Scientist: The target is a polymerase beta nucleotidyltransferase domain-containing protein from Phocaeicola: MFQYLKLVKSMLCLDECKAKLVSFKQCFGHEFGIKSIGIFGSVARQENREDSDLDIVVDIDNPTLSTMYTLKTVLTEMFHCEIDLVRFRSSLPPFLKQNIEKEAIYV

The starting binder is a nanobody: EVQLVESGGGLVQPGGSLTLSCAASGFTSSNYIHAWYRQAPGKKRELVAFIVGESVTHYMDSVKGRFTISRDNAKNSVYLQMNSLRAEDTAVYYCAAFDLDTGELSWGQGTLVTVSS

Predicted complex (target, then binder):
């Protein structure tokens, strides 16, 4: 039987997010084809609130839709919040690409 | 403490089938990725398949269409159905659980699958 934890909302902590991503990349990064994975946005700037999304950028060679869906699902279960998962590529809107380049913290 | 116990390994002919089972204790319905790994003699341990929640699955390319991972939450068990077995599937198979809250990986002790004529 699936047991639901009654979650108490807590703020995302950058250091905890980094530690979880380090462990995840070490255990599963090869299987997902992850070349790099990082945190950007309000959590990386340490300006996030209790209800903030977690913005994650990933560099994956030629992922399938199934790969990206599975990765987003895992990250959502890991962090218990809305995941804004962005695959880094040259076609990203320039403002977004610049923000990622300036502020992403890679593990 | 999470404990994982594999069973169902054995000797099977090429083209045959086996079902591996992994009984978990210490946690029920916790926030985990459940996975099967395998290690053939002289090779690195490699991920075979994993399941997140009830239905989100991932398989290595060489086993897609032949192997199926599934989960029975009522029994706290994870299964690997292996069909159309080949000699290259010979390995010790390990059940693993990755705690999505802590990032820690737990291992069973393994069950041997031998595919041979």
């Amino acid at each position: 039987m699936f047991q639901y934890l009654k979650l108490v909302k807590s703020m995302l902590c950058l250091d905890e997010c980094k530690a979880k991503l380090v462990s995840f990349k070490q255990c599963f990064g090869h299987e997902f084809g992850i070349k790099s994975i990082g945190i950007f946005g309000s959590v990386a700037r340490q300006e996030n609130r209790e209800d903030s999304d977690l913005d994650i950028v990933v560099d994956i060679d030629n992922p399938t839709l199934s790969t990206m869906y599975t990765l987003k699902t895992v990250l959502t279960e890991m962090f218990h919040c809305e995941i804004d998962l962005v695959r880094f590529r040259s076609s990203l809107p320039p403002f977004l690409k610049q923000n990622i380049e300036k502020e992403a913290i890679y593990v | 403490e999470v404990q994982l116990v594999e069973s169902g390994g054995g000797l099977v002919q090429p083209g045959g089938s086996l079902t591996l089972s992994c009984a978990a204790s210490g946690f029920t319905s916790s926030n985990y990725i459940h996975a099967w790994y395998r290690q053939a003699p002289g090779k690195k341990r490699e991920l075979v398949a994993f399941i997140v929640g009830e239905s989100v699955t991932h398989y290595m390319d060489s086993v897609k269409g032949r192997f199926t991972i599934s989960r029975d939450n009522a029994k706290n068990s994870v299964y690997l159905q292996m069909n159309s077995l080949r000699a290259e599937d010979t390995a010790v198979y390990y059940c693993a659980a990755f705690d999505l809250d802590t990032g820690e990986l737990s291992w069973g002790q393994g069950t041997l699958v031998t595919v041979s004529s």

Where do they meet?

Colleague: On a mostly helical target surface, where hydrophobic Phe24, Phe28, Phe32, Val74 and Met78 lie alongside Lys20, Glu31 and Glu77. The nanobody uses all three CDR loops and framework Leu47. Numbering is sequential along each chain, with no antibody scheme. All structures and outcomes here are computed, not measured.

Scientist: Take the best design so far as the reference for each trial. What does His58 to Arg do in the binder's CDR2?

Colleague: His58 only grazes the target's Glu31. The variant is predicted to bind better and becomes the reference. Arg58 lies against target Glu31 and Phe32, forms a salt bridge with Glu31 and hydrogen-bonds to Thr67. Its reach and positive charge probably suit these polar neighbours.

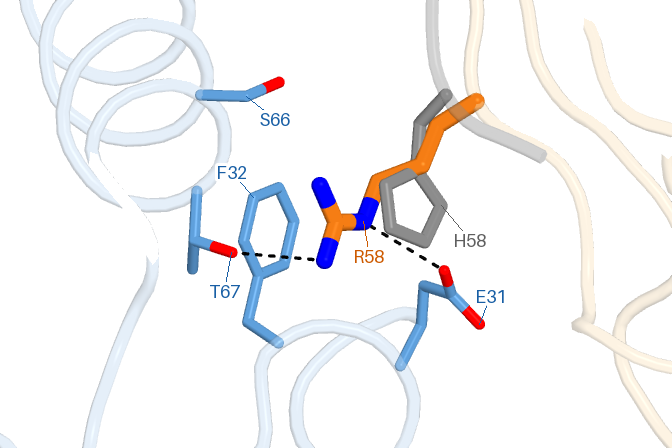
His58 to Arg, with the old side chain gray, the new one orange, and target Glu31, Phe32, Ser66 and Thr67 blue. Only one of the repeated predictions is pictured each time, with dashes for its possible hydrogen bonds; the text follows the consensus of the predictions, so the two can differ.

Scientist: What about Phe50 to Thr together with Leu100 to Ile?

Colleague: Phe50 in CDR2 rests on target Phe28, Glu31 and Phe32, and Leu100 in CDR3 on target Met78. The pair comes out far behind in the prediction, with no reliable placement of the binder. Losing the aromatic ring may matter, but this trial cannot separate the substitutions.

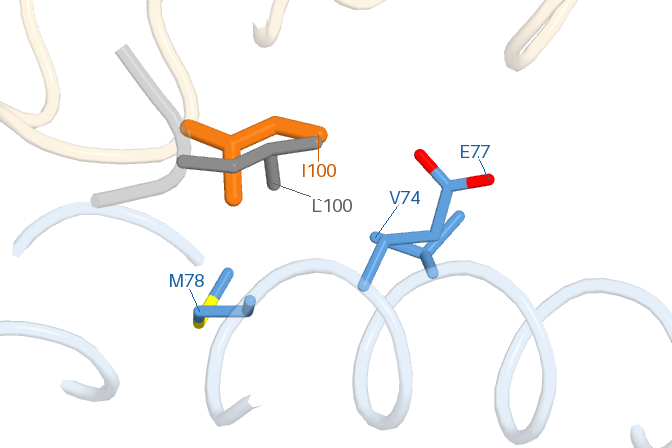
Leu100 to Ile, with target Val74, Glu77 and Met78.

Scientist: And Phe50 to Tyr?

Colleague: From the same contacts with target Phe28, Glu31 and Phe32, the predicted effect is about neutral, so Phe50 stays. Tyrosine keeps that packing and adds a hydrogen bond to Glu31. Other contacts come and go, including Arg58 losing its packing against target Glu31, so gains and losses may cancel.

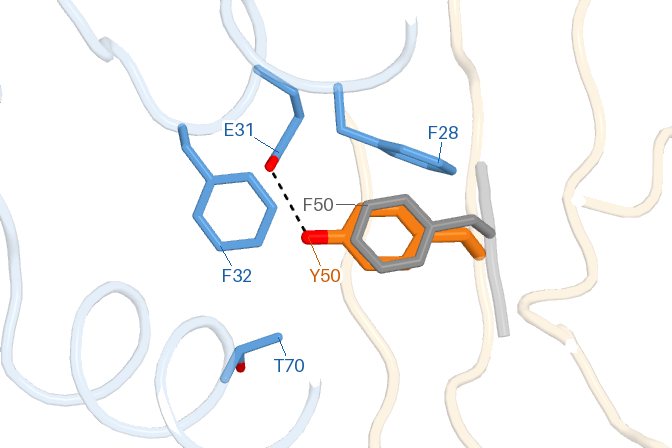
Phe50 to Tyr, with target Phe28, Glu31, Phe32 and Thr70.

Scientist: How does Leu100 to Ser fare?

Colleague: Leu100 sits against target Met78. The serine variant is a far poorer predicted binder. It still touches Met78, and its backbone bonds to target Lys20. However, CDR1 contacts shift: Asn31 trades its bond to the target's Glu77 backbone for one to His80, and Ile33 leaves target Val74. A small polar residue may seat the loops less well.

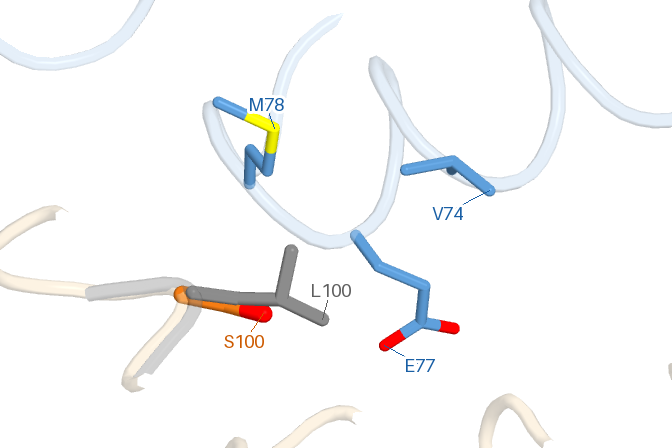
Leu100 to Ser, beside target Val74, Glu77 and Met78.

Scientist: Suppose Val56 to Ile comes with Leu100 to His.

Colleague: Val56 in CDR2 touches target Thr70, and Leu100 target Met78. This design scores far below the reference. Ile56 moves to target Thr73, while His100 keeps Met78. The same two CDR1 contacts go, as does the backbone bond from binder Asp101 to target Lys20. The resemblance to serine is suggestive, but neither substitution is isolated.

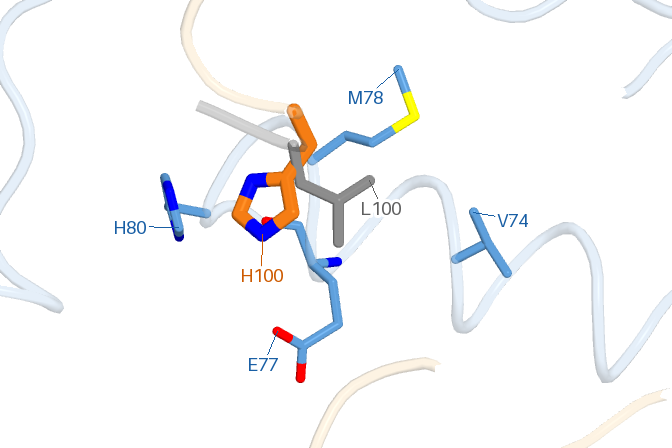
Leu100 to His, with target Val74, Glu77, Met78 and His80.

Scientist: What happens with Arg58 to Gln plus Gly103 to Arg?

Colleague: Arg58 engages target Glu31, Phe32 and Thr67, while the backbone of Gly103 in CDR3 bonds to target Ser23. The predicted effect is strongly negative, and the complex is too uncertain to read contacts from. Removing the charge at 58 or adding bulk at 103 could each be responsible.

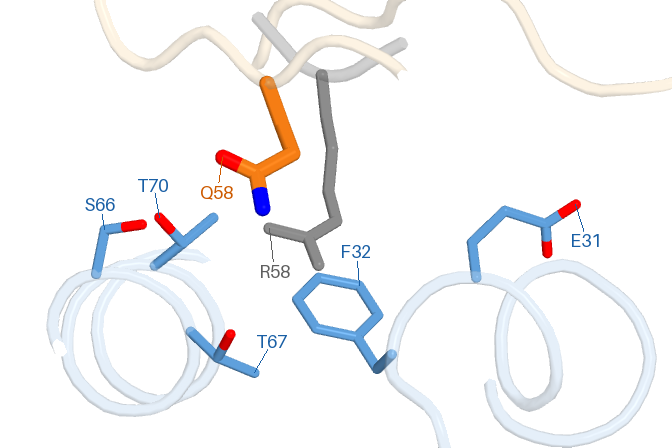
Arg58 to Gln, near target Glu31, Phe32 and Thr67.

Scientist: And Phe98 to Met, in CDR3?

Colleague: Phe98 nestles among target Ser23, Phe24, Cys27, Phe28 and Met78. With methionine, the nanobody is predicted to bind far worse. The contacts with Cys27 and Met78 disappear, and Ile33 loses target Val74. A flexible hydrophobic chain apparently cannot replace a broad, flat ring here.

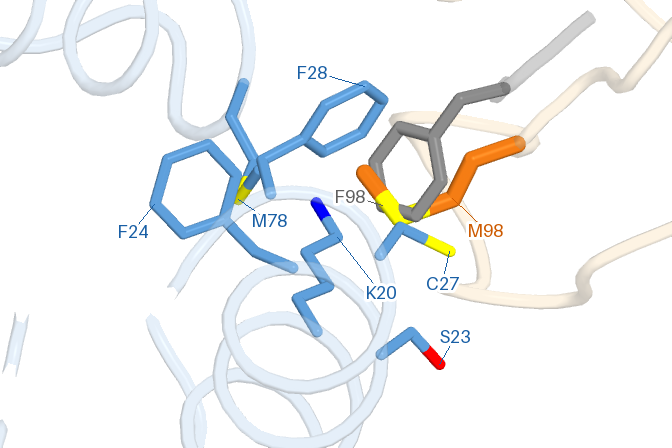
Phe98 to Met, among target Ser23, Phe24, Cys27, Phe28 and Met78.

Scientist: What does Phe98 to Trp give?

Colleague: It replaces the same ring in that hydrophobic patch, and comes out behind in the prediction, though less severely than methionine. Trp98 keeps most of the packing and hydrogen-bonds to target Ser23, but loses Cys27. Aromatic character probably helps, while the larger ring fits less well.

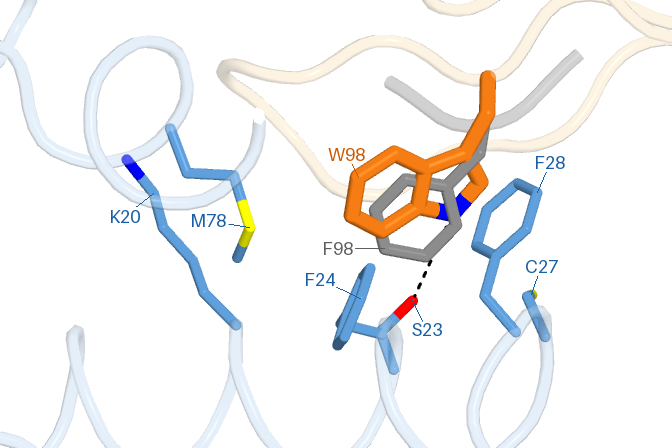
Phe98 to Trp, among target Ser23, Phe24, Cys27, Phe28 and Met78.

Scientist: How about Tyr59 to Phe with Phe98 to Arg?

Colleague: Tyr59 in CDR2 just brushes target Glu31, whereas Phe98 lies against target Phe24, Phe28 and their neighbours. The combination scores far below the reference, and no dependable binding arrangement emerges. A charge in the hydrophobic patch is a plausible cause, though both residues change at once.

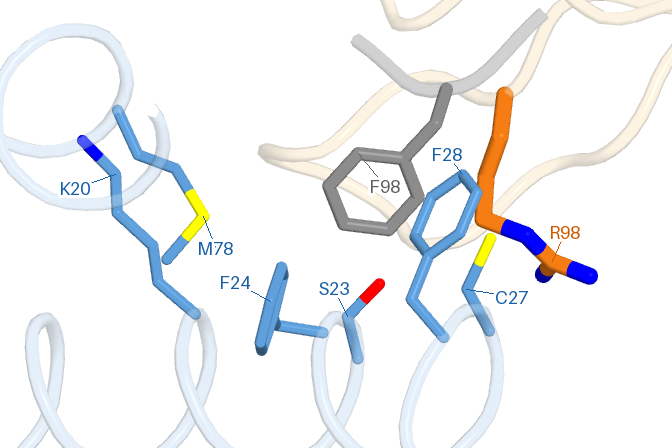
Phe98 to Arg, with target Phe24, Cys27, Phe28 and Met78.

Scientist: And Tyr59 to Phe alone?

Colleague: Tyr59 has only that glancing contact with target Glu31. The prediction is about level, and the reference stays. Phe59 makes no lasting contact with the target, so the hydroxyl seems dispensable. That points to Arg98 as the problem in the previous trial.

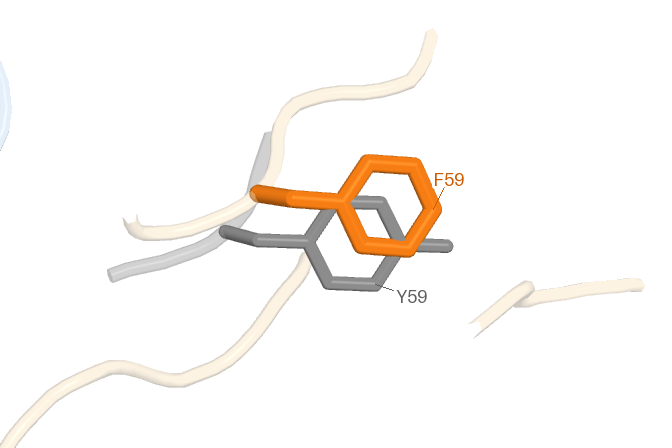
Tyr59 to Phe, with no target residue close enough to be drawn.

Scientist: What about Val56 to Leu with Gly103 to Pro?

Colleague: Val56 meets target Thr70, and the Gly103 backbone bonds to target Ser23. The pair comes out ahead in the prediction, so both join Arg58 in the reference. Leu56 spans target Tyr69, Thr70 and Thr73. Pro103 gives up the Ser23 bond and leans on target Lys20, while Phe98 loses target Met78. The added packing probably outweighs the losses, but neither substitution can take sole credit.

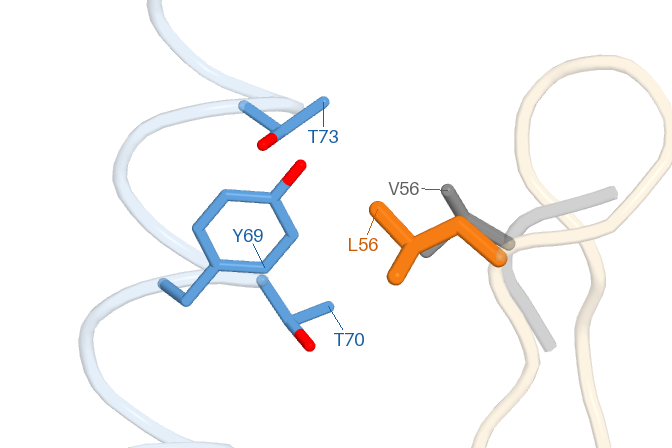
Val56 to Leu, with target Tyr69, Thr70 and Thr73.

Scientist: From there, what does Leu100 to Lys do?

Colleague: Leu100 still rests on target Met78. The predicted effect is large and negative. Lys100 keeps Met78 and even forms a salt bridge with target Glu77 and a backbone bond to Lys20. Yet the binder's Asn31 and Asp101 lose their hydrogen bonds to those same two residues. The new interactions may come at the expense of better placed ones.

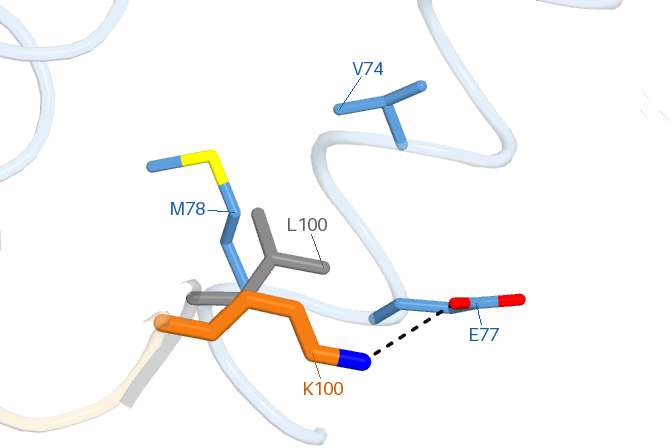
Leu100 to Lys, beside target Val74, Glu77 and Met78.

Scientist: And next door, Asp101 to Glu?

Colleague: Asp101 hydrogen-bonds to target His80 and, through its backbone, to target Lys20. Predicted binding hardly moves, so Asp101 is retained. Glutamate preserves both bonds and adds packing against His80, while Arg58 loses packing against target Glu31. Either acid seems able to do this job.

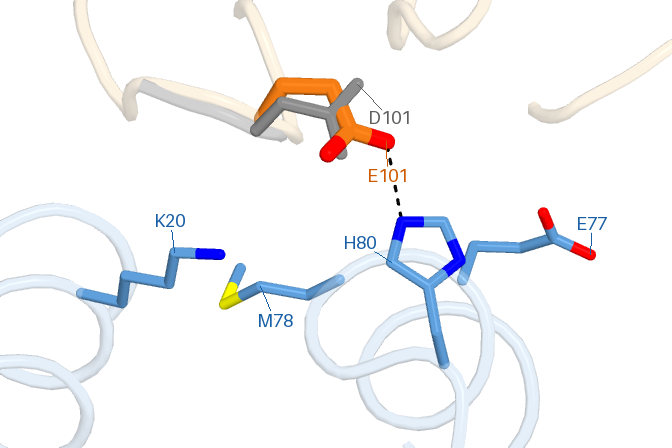
Asp101 to Glu, with target Lys20, Glu77, Met78 and His80.

Scientist: How does Phe98 to Ile compare?

Colleague: In this reference, Phe98 touches target Ser23, Cys27 and Phe28. The variant is a much poorer predicted binder. Ile98 no longer reaches Ser23, and the binder's Asn31, Leu56 and Arg58 also lose contacts. A shorter, branched side chain probably fills the site poorly, with effects across the interface.

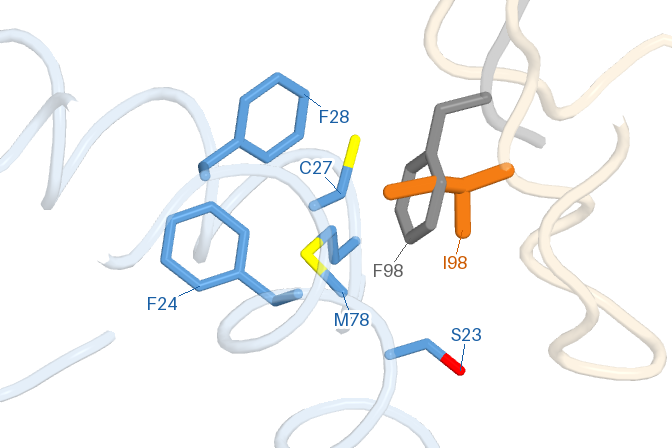
Phe98 to Ile, among target Ser23, Phe24, Cys27, Phe28 and Met78.

Scientist: What about Ile33 to Leu, in CDR1?

Colleague: Ile33 bridges target Phe28 and Val74. The leucine version is predicted to bind worse. It holds only Phe28, and other contacts go too, including Val52 with target Val74 and Leu56 with target Tyr69. Since the two side chains are the same size, the position of the branch probably matters.

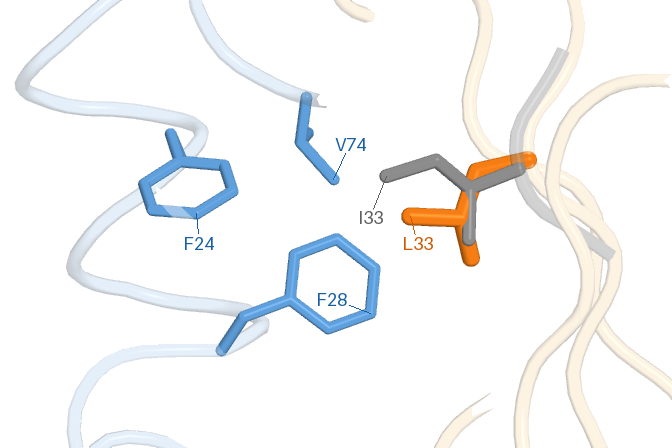
Ile33 to Leu, with target Phe24, Phe28 and Val74.

Scientist: And Leu100 to Ile by itself?

Colleague: Leu100's partner is again target Met78. The design falls far behind in the prediction. Ile100 keeps that contact, but Ile33, Leu56 and Asp101 lose theirs with target Val74, Tyr69 and Lys20, respectively. Hydrophobicity alone seems insufficient, and leucine's shape may be what lets the other residues settle. This substitution could also explain much of the earlier result with Phe50 to Thr, leaving threonine's own effect unknown.

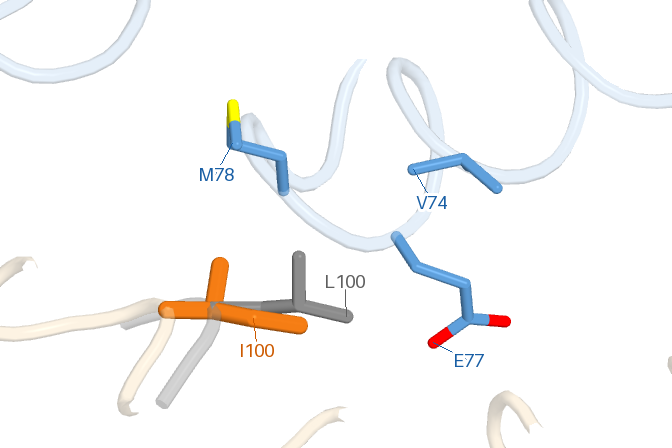
Leu100 to Ile, beside target Val74, Glu77 and Met78.

Scientist: What does Pro103 to Ala do?

Colleague: Pro103 leans on target Lys20. The alanine variant is a better predicted binder and becomes the reference. Ala103 keeps that packing and restores the backbone bond to target Ser23, while Arg58 gains target Thr70 and Leu100 gains target Glu77. Alanine probably combines a small packing surface, which glycine lacks, with a backbone less constrained than proline's.

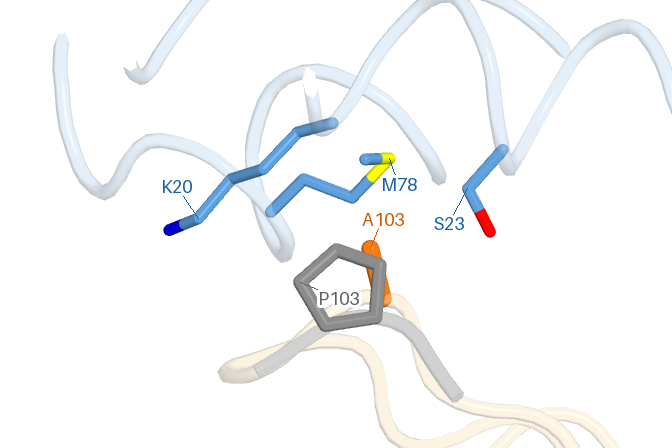
Pro103 to Ala, with target Lys20, Ser23 and Met78.

Scientist: Which design is best overall?

Colleague: The one carrying His58 to Arg, Val56 to Leu and Gly103 to Ala, reached by way of proline. It is predicted to bind far better than the start, and its interface is modelled with confidence. Its sequence is: EVQLVESGGGLVQPGGSLTLSCAASGFTSSNYIHAWYRQAPGKKRELVAFIVGESLTRYMDSVKGRFTISRDNAKNSVYLQMNSLRAEDTAVYYCAAFDLDTAELSWGQGTLVTVSS

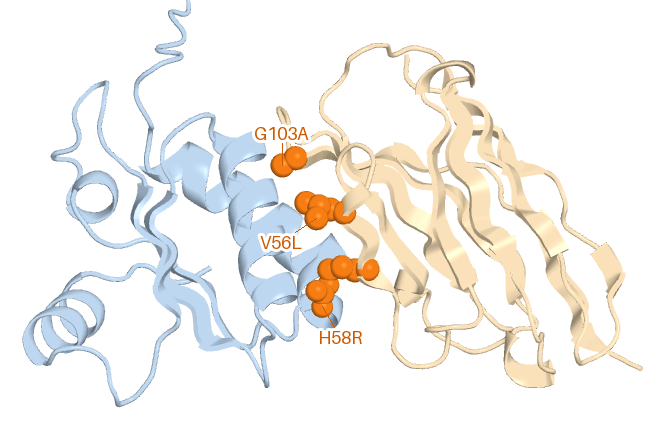
The whole final complex, with the target pale blue, the binder pale orange and the side chains that differ from the start as orange spheres.

Scientist: So what does this target want from a binder?

Colleague: The predictions favor a closely fitted hydrophobic core. On the binder, that means phenylalanine at 98 against target Phe24, Cys27 and Phe28, leucine at 100 against target Met78, and isoleucine at 33 between target Phe28 and Val74. Either phenylalanine or tyrosine serves at 50.

Around that core, they favor arginine at 58 near target Glu31, Phe32 and Thr67, although its salt bridge is absent from the final model, and alanine at 103 beside target Lys20 and Ser23. Leucine at 56 fits along target Tyr69 and Thr73, but its benefit is never isolated. Position 101 accepts either acid, and 59 can do without its hydroxyl.

They argue against putting charge at 98 or 100, or reshaping the side chains at 33, 98 and 100, even conservatively. In those core positions, an extra hydrogen bond or salt bridge is not predicted to make up for a poorer fit.